Interviewer: The target is orotate phosphoribosyltransferase, with this sequence: MKLESKKVVIQKKDEQVYSFLNHLENFQKLMPESIEKFEMLGADAFVFALKGMPEIALERAEASAYRQMVLKAKDGKIPFLLKVDLESISENETQVQFCFEGNFNPMMAMMIKSPIAKFIETLADKMTIL

The starting minibinder is: HILSEKEKTELLRKAFEAFIELLEKGGDDPALNKTKEVREARRKLKKAIKDLKKVKREDEKDENSKDIYRKRLLFEEYLNNPSGKKKFLSQ

Predicted structure:
């Protein structure tokens, strides 16, 4: 299963956008209003929970500086990735898109597709109001 | 008798957690679905579904309760057919 947020343009340099995301505690500022828990697990991981959803732990994975950051499910029994793609449009404009990738049992996919789509759309929206 | 929004969402979260545990233990794998771990995880999901039945479908203007009801039905469907295929049940 692969879901993509809308692309948003942020009025900042790609280095600034990447630096914001590279401090994982800043993901708390991107969370939807339905957030019930957000906690850092050291500098390289965090756990969060949305209303009605299980706790999810994400940890730092691969990255390409100023172009992509990847978080992966930590200790998760169901592996998935949250990717953030950055593209410099101009000197002070950066396009951002969030991607969710994972392989799920068909029943699980039916249950989570809509909530995850809304979740990554909210992350994109919150990036624009920093 | 009437559940708060927080209580409803907590019941749903527990059902999701039980479902994930059941998948981890191999609940949809014929080779593993008779183990003690799967049987115990299945019982946890059944209990979580029973608790979800406390959420009334007829909260007319509450989209959260409608979503919880739909998800409960999907959890029940999984318990009856873990592979996602209809099984021949009559003998």
């Amino acid at each position: 299963m692969k879901l993509e947020s809308k692309k948003v343009v942020i009025q900042k340099k790609d280095e600034q956008v990447y630096s914001f995301l590279n401090h994982l505690e800043n993901f708390q500022k991107l969370m939807p209003e339905s957030i019930e828990k957000f906690e850092m697990l050291g500098a390289d991981a965090f756990v969060f929970a949305l209303k009605g959803m299980p706790e999810i732990a994400l940890e730092r994975a691969e990255a390409s500086a100023y172009r992509q950051m990847v978080l992966k499910a930590k200790d998760g029994k169901i592996p998935f990735l949250l990717k953030v793609d950055l593209e410099s449009i101009s000197e002070n404009e950066t396009q951002v898109q969030f991607c969710f990738e994972g392989n799920f049992n068909p029943m699980m996919a039916m249950m989570i597709k809509s909530p995850i789509a809304k979740f990554i759309e909210t992350l994109a929206d919150k990036m624009t109001i920093l | 008798h009437i559940l708060s929004e927080k209580e409803k969402t907590e019941l749903l979260r527990k059902a999701f957690e039980a479902f994930i545990e059941l998948l981890e233990k191999g609940g949809d794998d014929p080779a593993l679905n008779k183990t003690k771990e799967v049987r115990e995880a299945r019982r946890k999901l059944k209990k979580a579904i029973k608790d979800l039945k406390k959420v009334k479908r007829e909260d007319e203007k509450d989209e959260n309760s409608k979503d919880i009801y739909r998800k409960r039905l999907l959890f029940e469907e999984y318990l009856n057919n873990p592979s996602g295929k209809k099984k021949f049940l009559s003998q």

Designer: All structures and binding outcomes here are computer predictions, not measurements.

Interviewer: What does F19→S do in the binder's first helix?

Designer: Predicted binding is about the same. F19 lies against target M107, M108 and M111, whereas serine only grazes the latter two. Binder Y78 now reaches target M111, and the backbone of binder P82 hydrogen-bonds to target N105, which may compensate. The starting design remains the current lead.

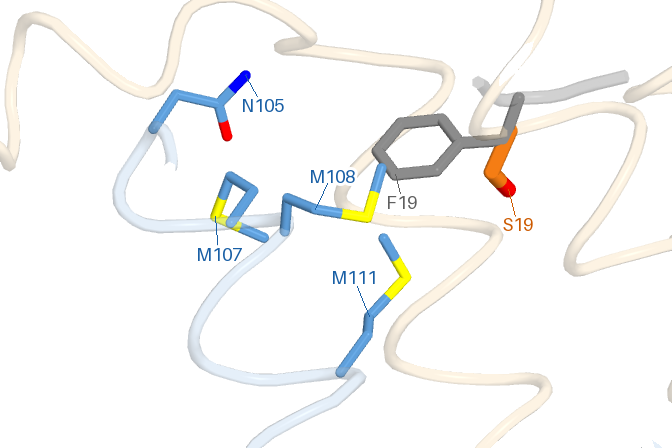
F19→S beside target N105, M107, M108 and M111, with the old side chain gray, the new one orange and target residues blue. Here and below, any dashes link polar atoms that lie close in one sampled model; a bond that most other predictions lack is treated as absent in the text.

Interviewer: And E24→I in helix 1, with E77→M in helix 3?

Designer: Predicted affinity hardly moves, so neither is kept. Isoleucine retains target K77 and adds I78, while methionine meets target M107 as glutamate does. Binder R13 loses target G52 and binder F16 loses target M111, perhaps cancelling any hydrophobic gain.

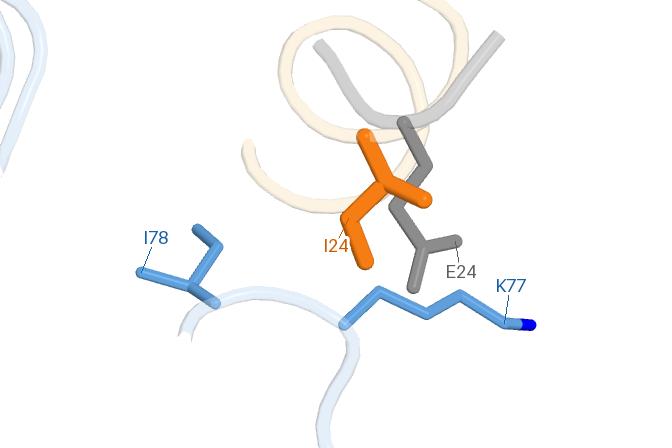
E24→I with target K77 and I78.

Interviewer: What about R13→Q and L23→M, both in helix 1?

Designer: The pair is predicted to impair binding. In the current lead, R13 rests on target G52 and M53, and L23 on target N105. The mutant has no reliable modelled placement, and I can't separate the two effects.

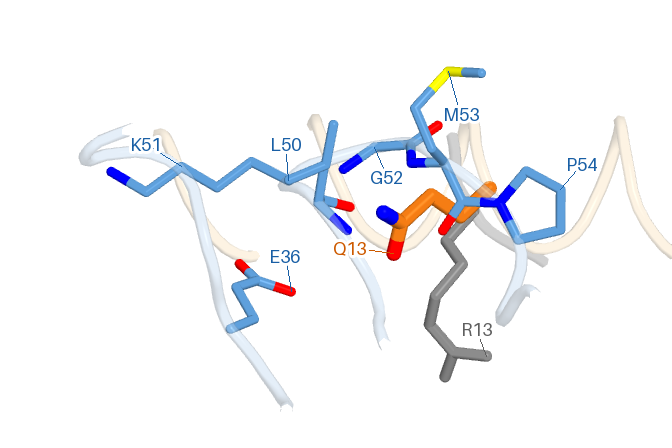
R13→Q laid onto the earlier design's pose, near target E36, G52 and M53.

Interviewer: How does T9→S in helix 1 fare with S65→E in helix 3?

Designer: Predicted binding is stronger, making this the current lead. T9 leans on target K51; the smaller serine instead hydrogen-bonds to target E36 and the G52 backbone. Position 65 has no consistent contact either way. Elsewhere, binder E5 forms a salt bridge with target K51, binder R13 bonds to the target's L50 backbone, and binder F16 reaches target I112. Serine may let the helix settle closer, though either mutation could be responsible.

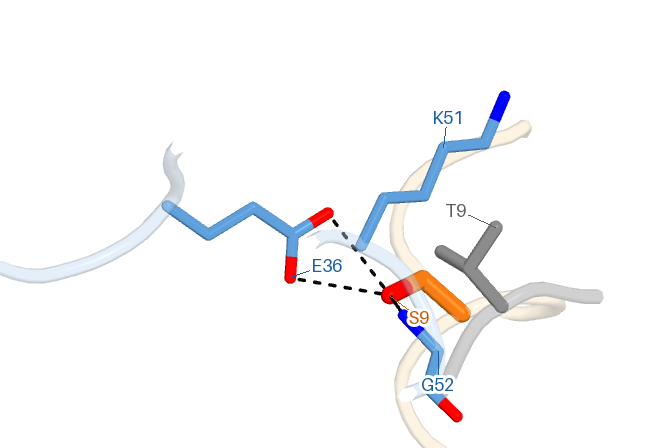
T9→S with target E36, K51 and G52.

Interviewer: What happens with S9→Y?

Designer: Predicted affinity is far lower, so serine stays. No dependable pose emerges. The bulky ring probably cannot fit where serine bonds to target E36 and G52.

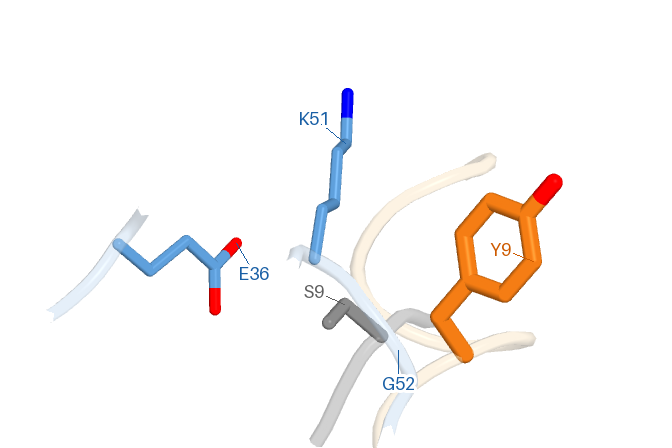
S9→Y beside target E36, K51 and G52.

Interviewer: And G26→A in helix 1?

Designer: It is predicted to boost binding and joins the current lead. Neither residue holds a contact with the target, although binder E17 gains a hydrogen bond to the target's E55 backbone. Alanine favors helices more than glycine does, so it may steady this one.

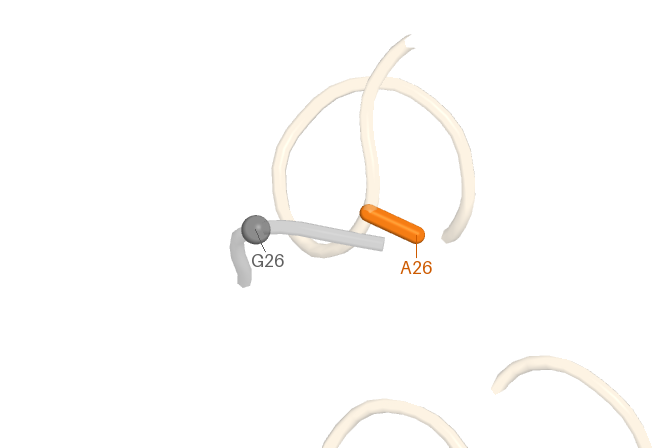
G26→A, with no target residue close enough to draw.

Interviewer: What about I68→L and L74→A in helix 3, plus G84→A in a loop?

Designer: The predicted effect is strongly negative, and the mutant can't be placed with confidence. Of the original residues, only L74 consistently touches the target, at M111. Shortening it could remove useful hydrophobic packing, but the other mutations may contribute.

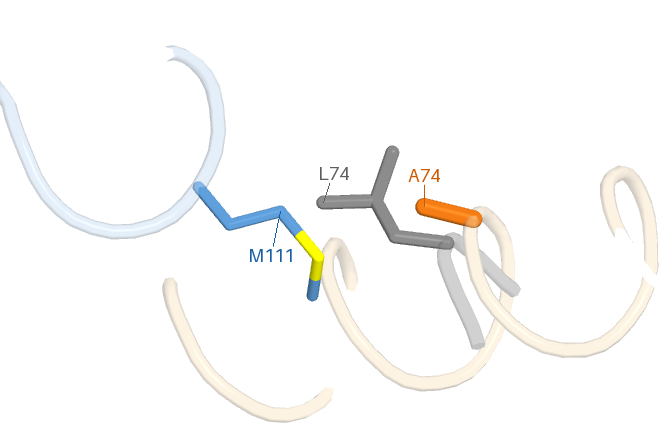
L74→A with target M111.

Interviewer: What does R13→E do?

Designer: It is predicted to diminish binding sharply. In the current lead, R13 forms a salt bridge with target E36, hydrogen-bonds to the target's L50 and M53 backbone, and lies against M53. The mutant's pose is uncertain, but glutamate cannot donate those bonds and would likely repel E36.

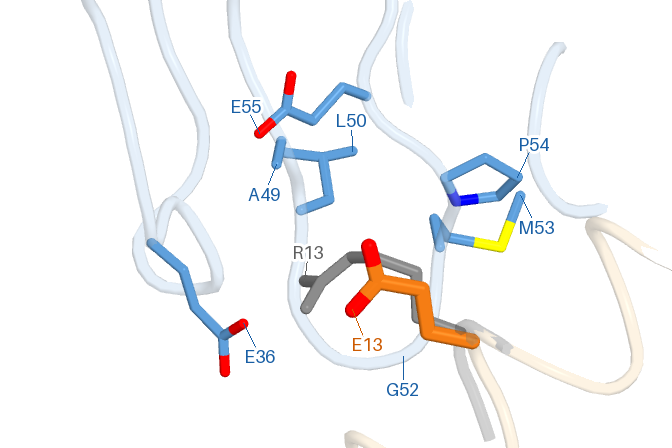
R13→E among target E36, L50, G52, M53 and P54.

Interviewer: How about F16→Y and L23→F in helix 1, with D28→E in the following loop?

Designer: Predicted binding is weaker, so all are dropped. Tyrosine keeps target M53, P54 and M111 but loses I112; its hydroxyl may suit that oily patch poorly. Binder F23 adds target M107, and position 28 still bonds to target N105, now through its backbone. Other contacts shift both ways, with binder F19 losing target M107 and binder I20 losing target P54, so no single cause stands out.

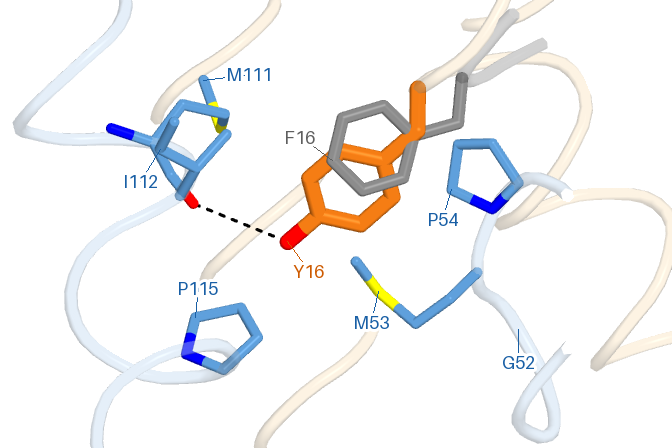
F16→Y with target M53, P54, M111 and I112.

Interviewer: And E65→M in helix 3, with the loop mutations L3→F and G84→K?

Designer: The predicted effect is neutral, and the current lead stands. None of these positions steadily engages the target before or after. Gains elsewhere, such as binder P30 meeting target M107, may balance losses such as binder L23 leaving target N105.

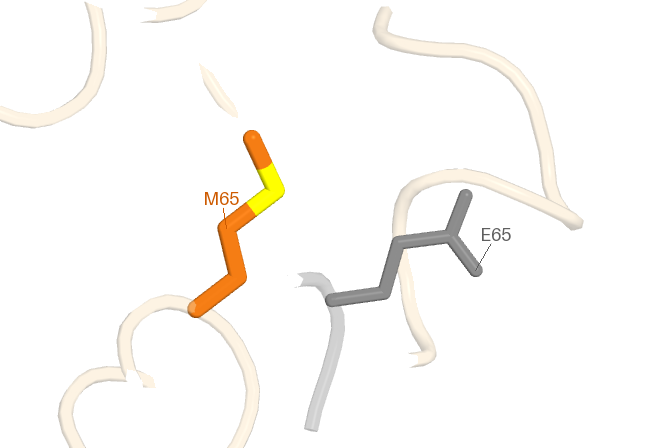
E65→M, with the old binder laid onto the new pose and no target residue near enough to draw.

Interviewer: What happens with F19→G?

Designer: Predicted binding is much weaker, with no trustworthy pose. The ring covering target M107, M108 and M111 is gone, but that alone is an incomplete explanation, since serine is tolerated in the starting design. Glycine may also loosen helix 1, or the current lead may depend more on the ring.

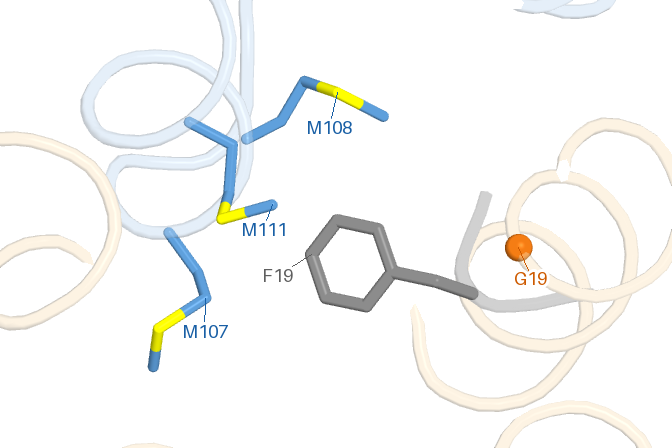
F19→G laid onto the earlier design's pose, beside target M107, M108 and M111.

Interviewer: What about F16→V and E17→Q in helix 1, with F75→A in helix 3?

Designer: Together they are predicted to impair binding severely, leaving the pose unresolved. Both phenylalanines contact target M111 in the current lead, while E17 touches target P54 and bonds to the E55 backbone. Removing both rings plausibly strips hydrophobic cover from M111, though I can't apportion the loss.

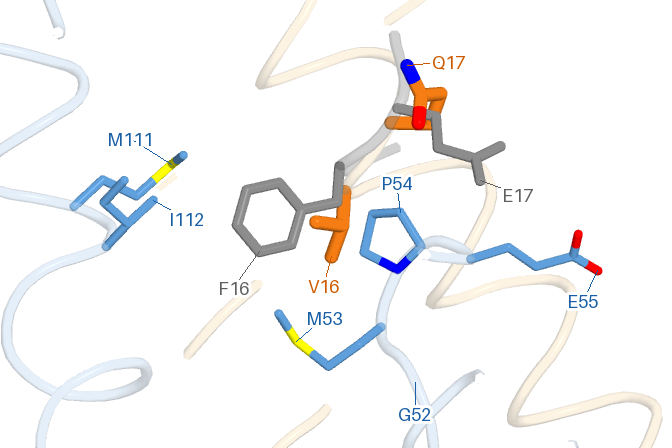
F16→V and E17→Q with target M53, P54, E55, M111 and I112.

Interviewer: And F16→H alone?

Designer: Predicted affinity is far lower, and the binder has no convincing placement. F16 spans target M53 and P54 in a loop and M111 and I112 in a helix. Histidine is smaller and more polar, which suggests this site needs a hydrophobic side chain rather than just a ring.

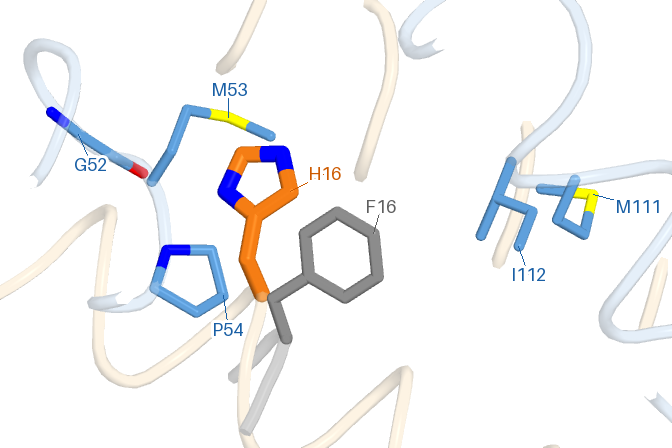
F16→H with target G52, M53, P54, M111 and I112.

Interviewer: What does R72→L do in helix 3?

Designer: It is predicted to boost binding greatly, and this mutant becomes the current lead. Arginine makes no lasting target contact, whereas leucine nestles against target M111. A nonpolar side chain likely suits that methionine better than a charged one. Binder P30 also gains target M107. Binder S9 trades its hydrogen bonds for contact with target K51, so those bonds appear dispensable.

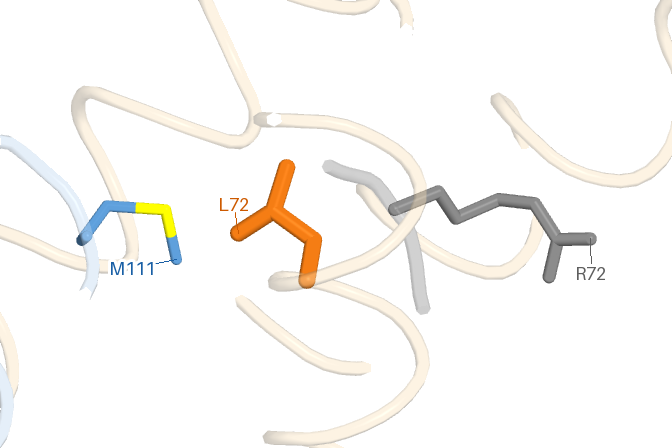
R72→L with target M111.

Interviewer: How does I20→F in helix 1 fare with L89→Y in helix 4?

Designer: The predicted effect is negative, so neither stays. I20 touches target P54, I78 and M108, but phenylalanine keeps only M108. Tyrosine retains leucine's contacts with target P106 and M107 and adds M110. A poorer fit at position 20 may outweigh that gain, although the pair doesn't isolate it.

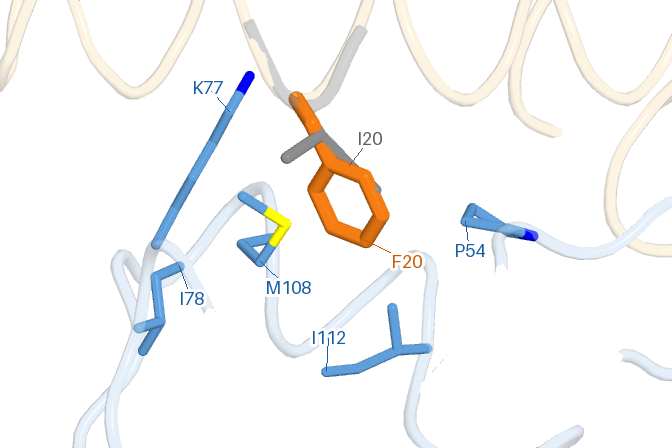
I20→F with target P54, K77, I78, M108 and I112.

Interviewer: What about the loop mutations I2→P, L32→S and G84→L?

Designer: Predicted affinity is higher, and all three enter the current lead. Neither the old nor the new residues contact the target consistently, so the contacts don't explain the gain.

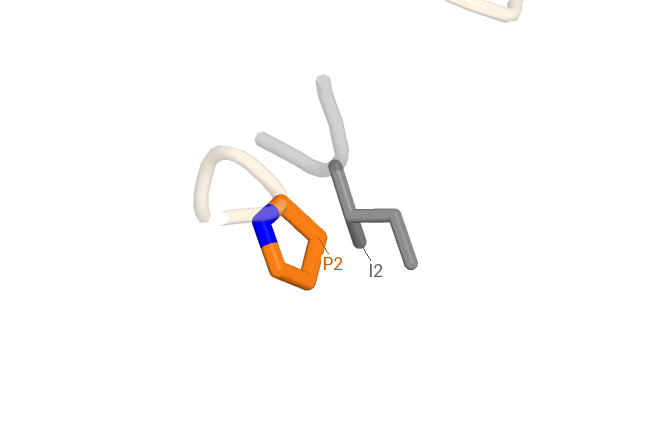
I2→P, with no target residue within drawing range.

Interviewer: And N64→F in helix 3?

Designer: It is predicted to diminish binding and is not kept. Asparagine touches target P115; phenylalanine keeps that and adds K118. Binder I68 and F88 gain target M111, and binder E24 forms a salt bridge with target K77, while binder E65 loses target G52. These mostly added contacts don't account for the decline.

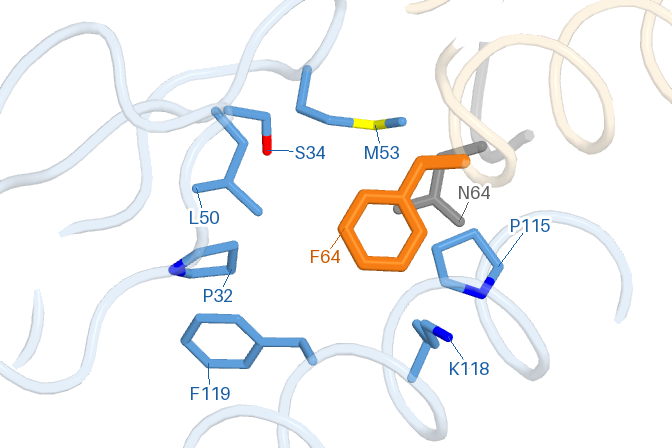
N64→F near target S34, M53, P115, K118 and F119.

Interviewer: Which design comes out best overall?

Designer: The one carrying I2→P, T9→S, G26→A, L32→S, S65→E, R72→L and G84→L, whose predicted binding is far stronger than the starting design's. Its sequence is: HPLSEKEKSELLRKAFEAFIELLEKAGDDPASNKTKEVREARRKLKKAIKDLKKVKREDEKDENEKDIYRKLLLFEEYLNNPSLKKKFLSQ

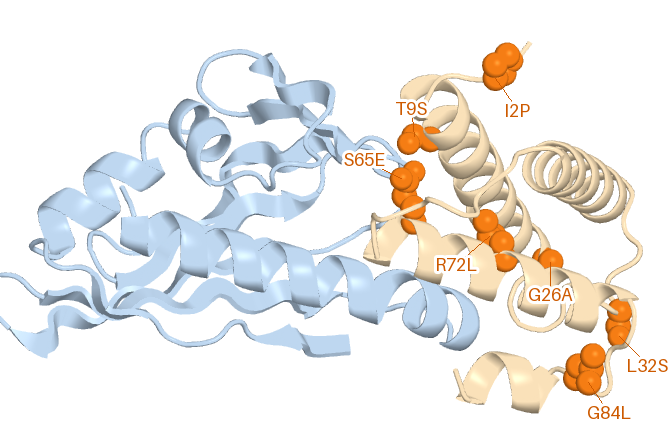
The final complex, with the target pale blue, the binder pale orange and side chains that differ from the start as orange spheres.

Interviewer: What does this target want from a binder?

Designer: The predictions favor hydrophobic cover over target M107, M108 and M111, with a polar anchor nearby. On the binder, that means phenylalanine at 16 to bridge the target's M53 loop and M111 helix, leucine at 72 against target M111, and probably isoleucine at 20. Binder F19, L23, F75, Y78, F88 and L89 extend that cover. Arginine at 13 supplies the anchor, pairing with target E36 and the target's L50 and M53 backbone. A small residue suits binder position 9, and alanine is favored over glycine at 26.

The predictions disfavor tyrosine at binder position 9, glutamate at 13, histidine at 16, glycine at 19 and phenylalanine at 64. Trimming binder L74 or F75 to alanine also looks risky, though that evidence comes only from combined mutations.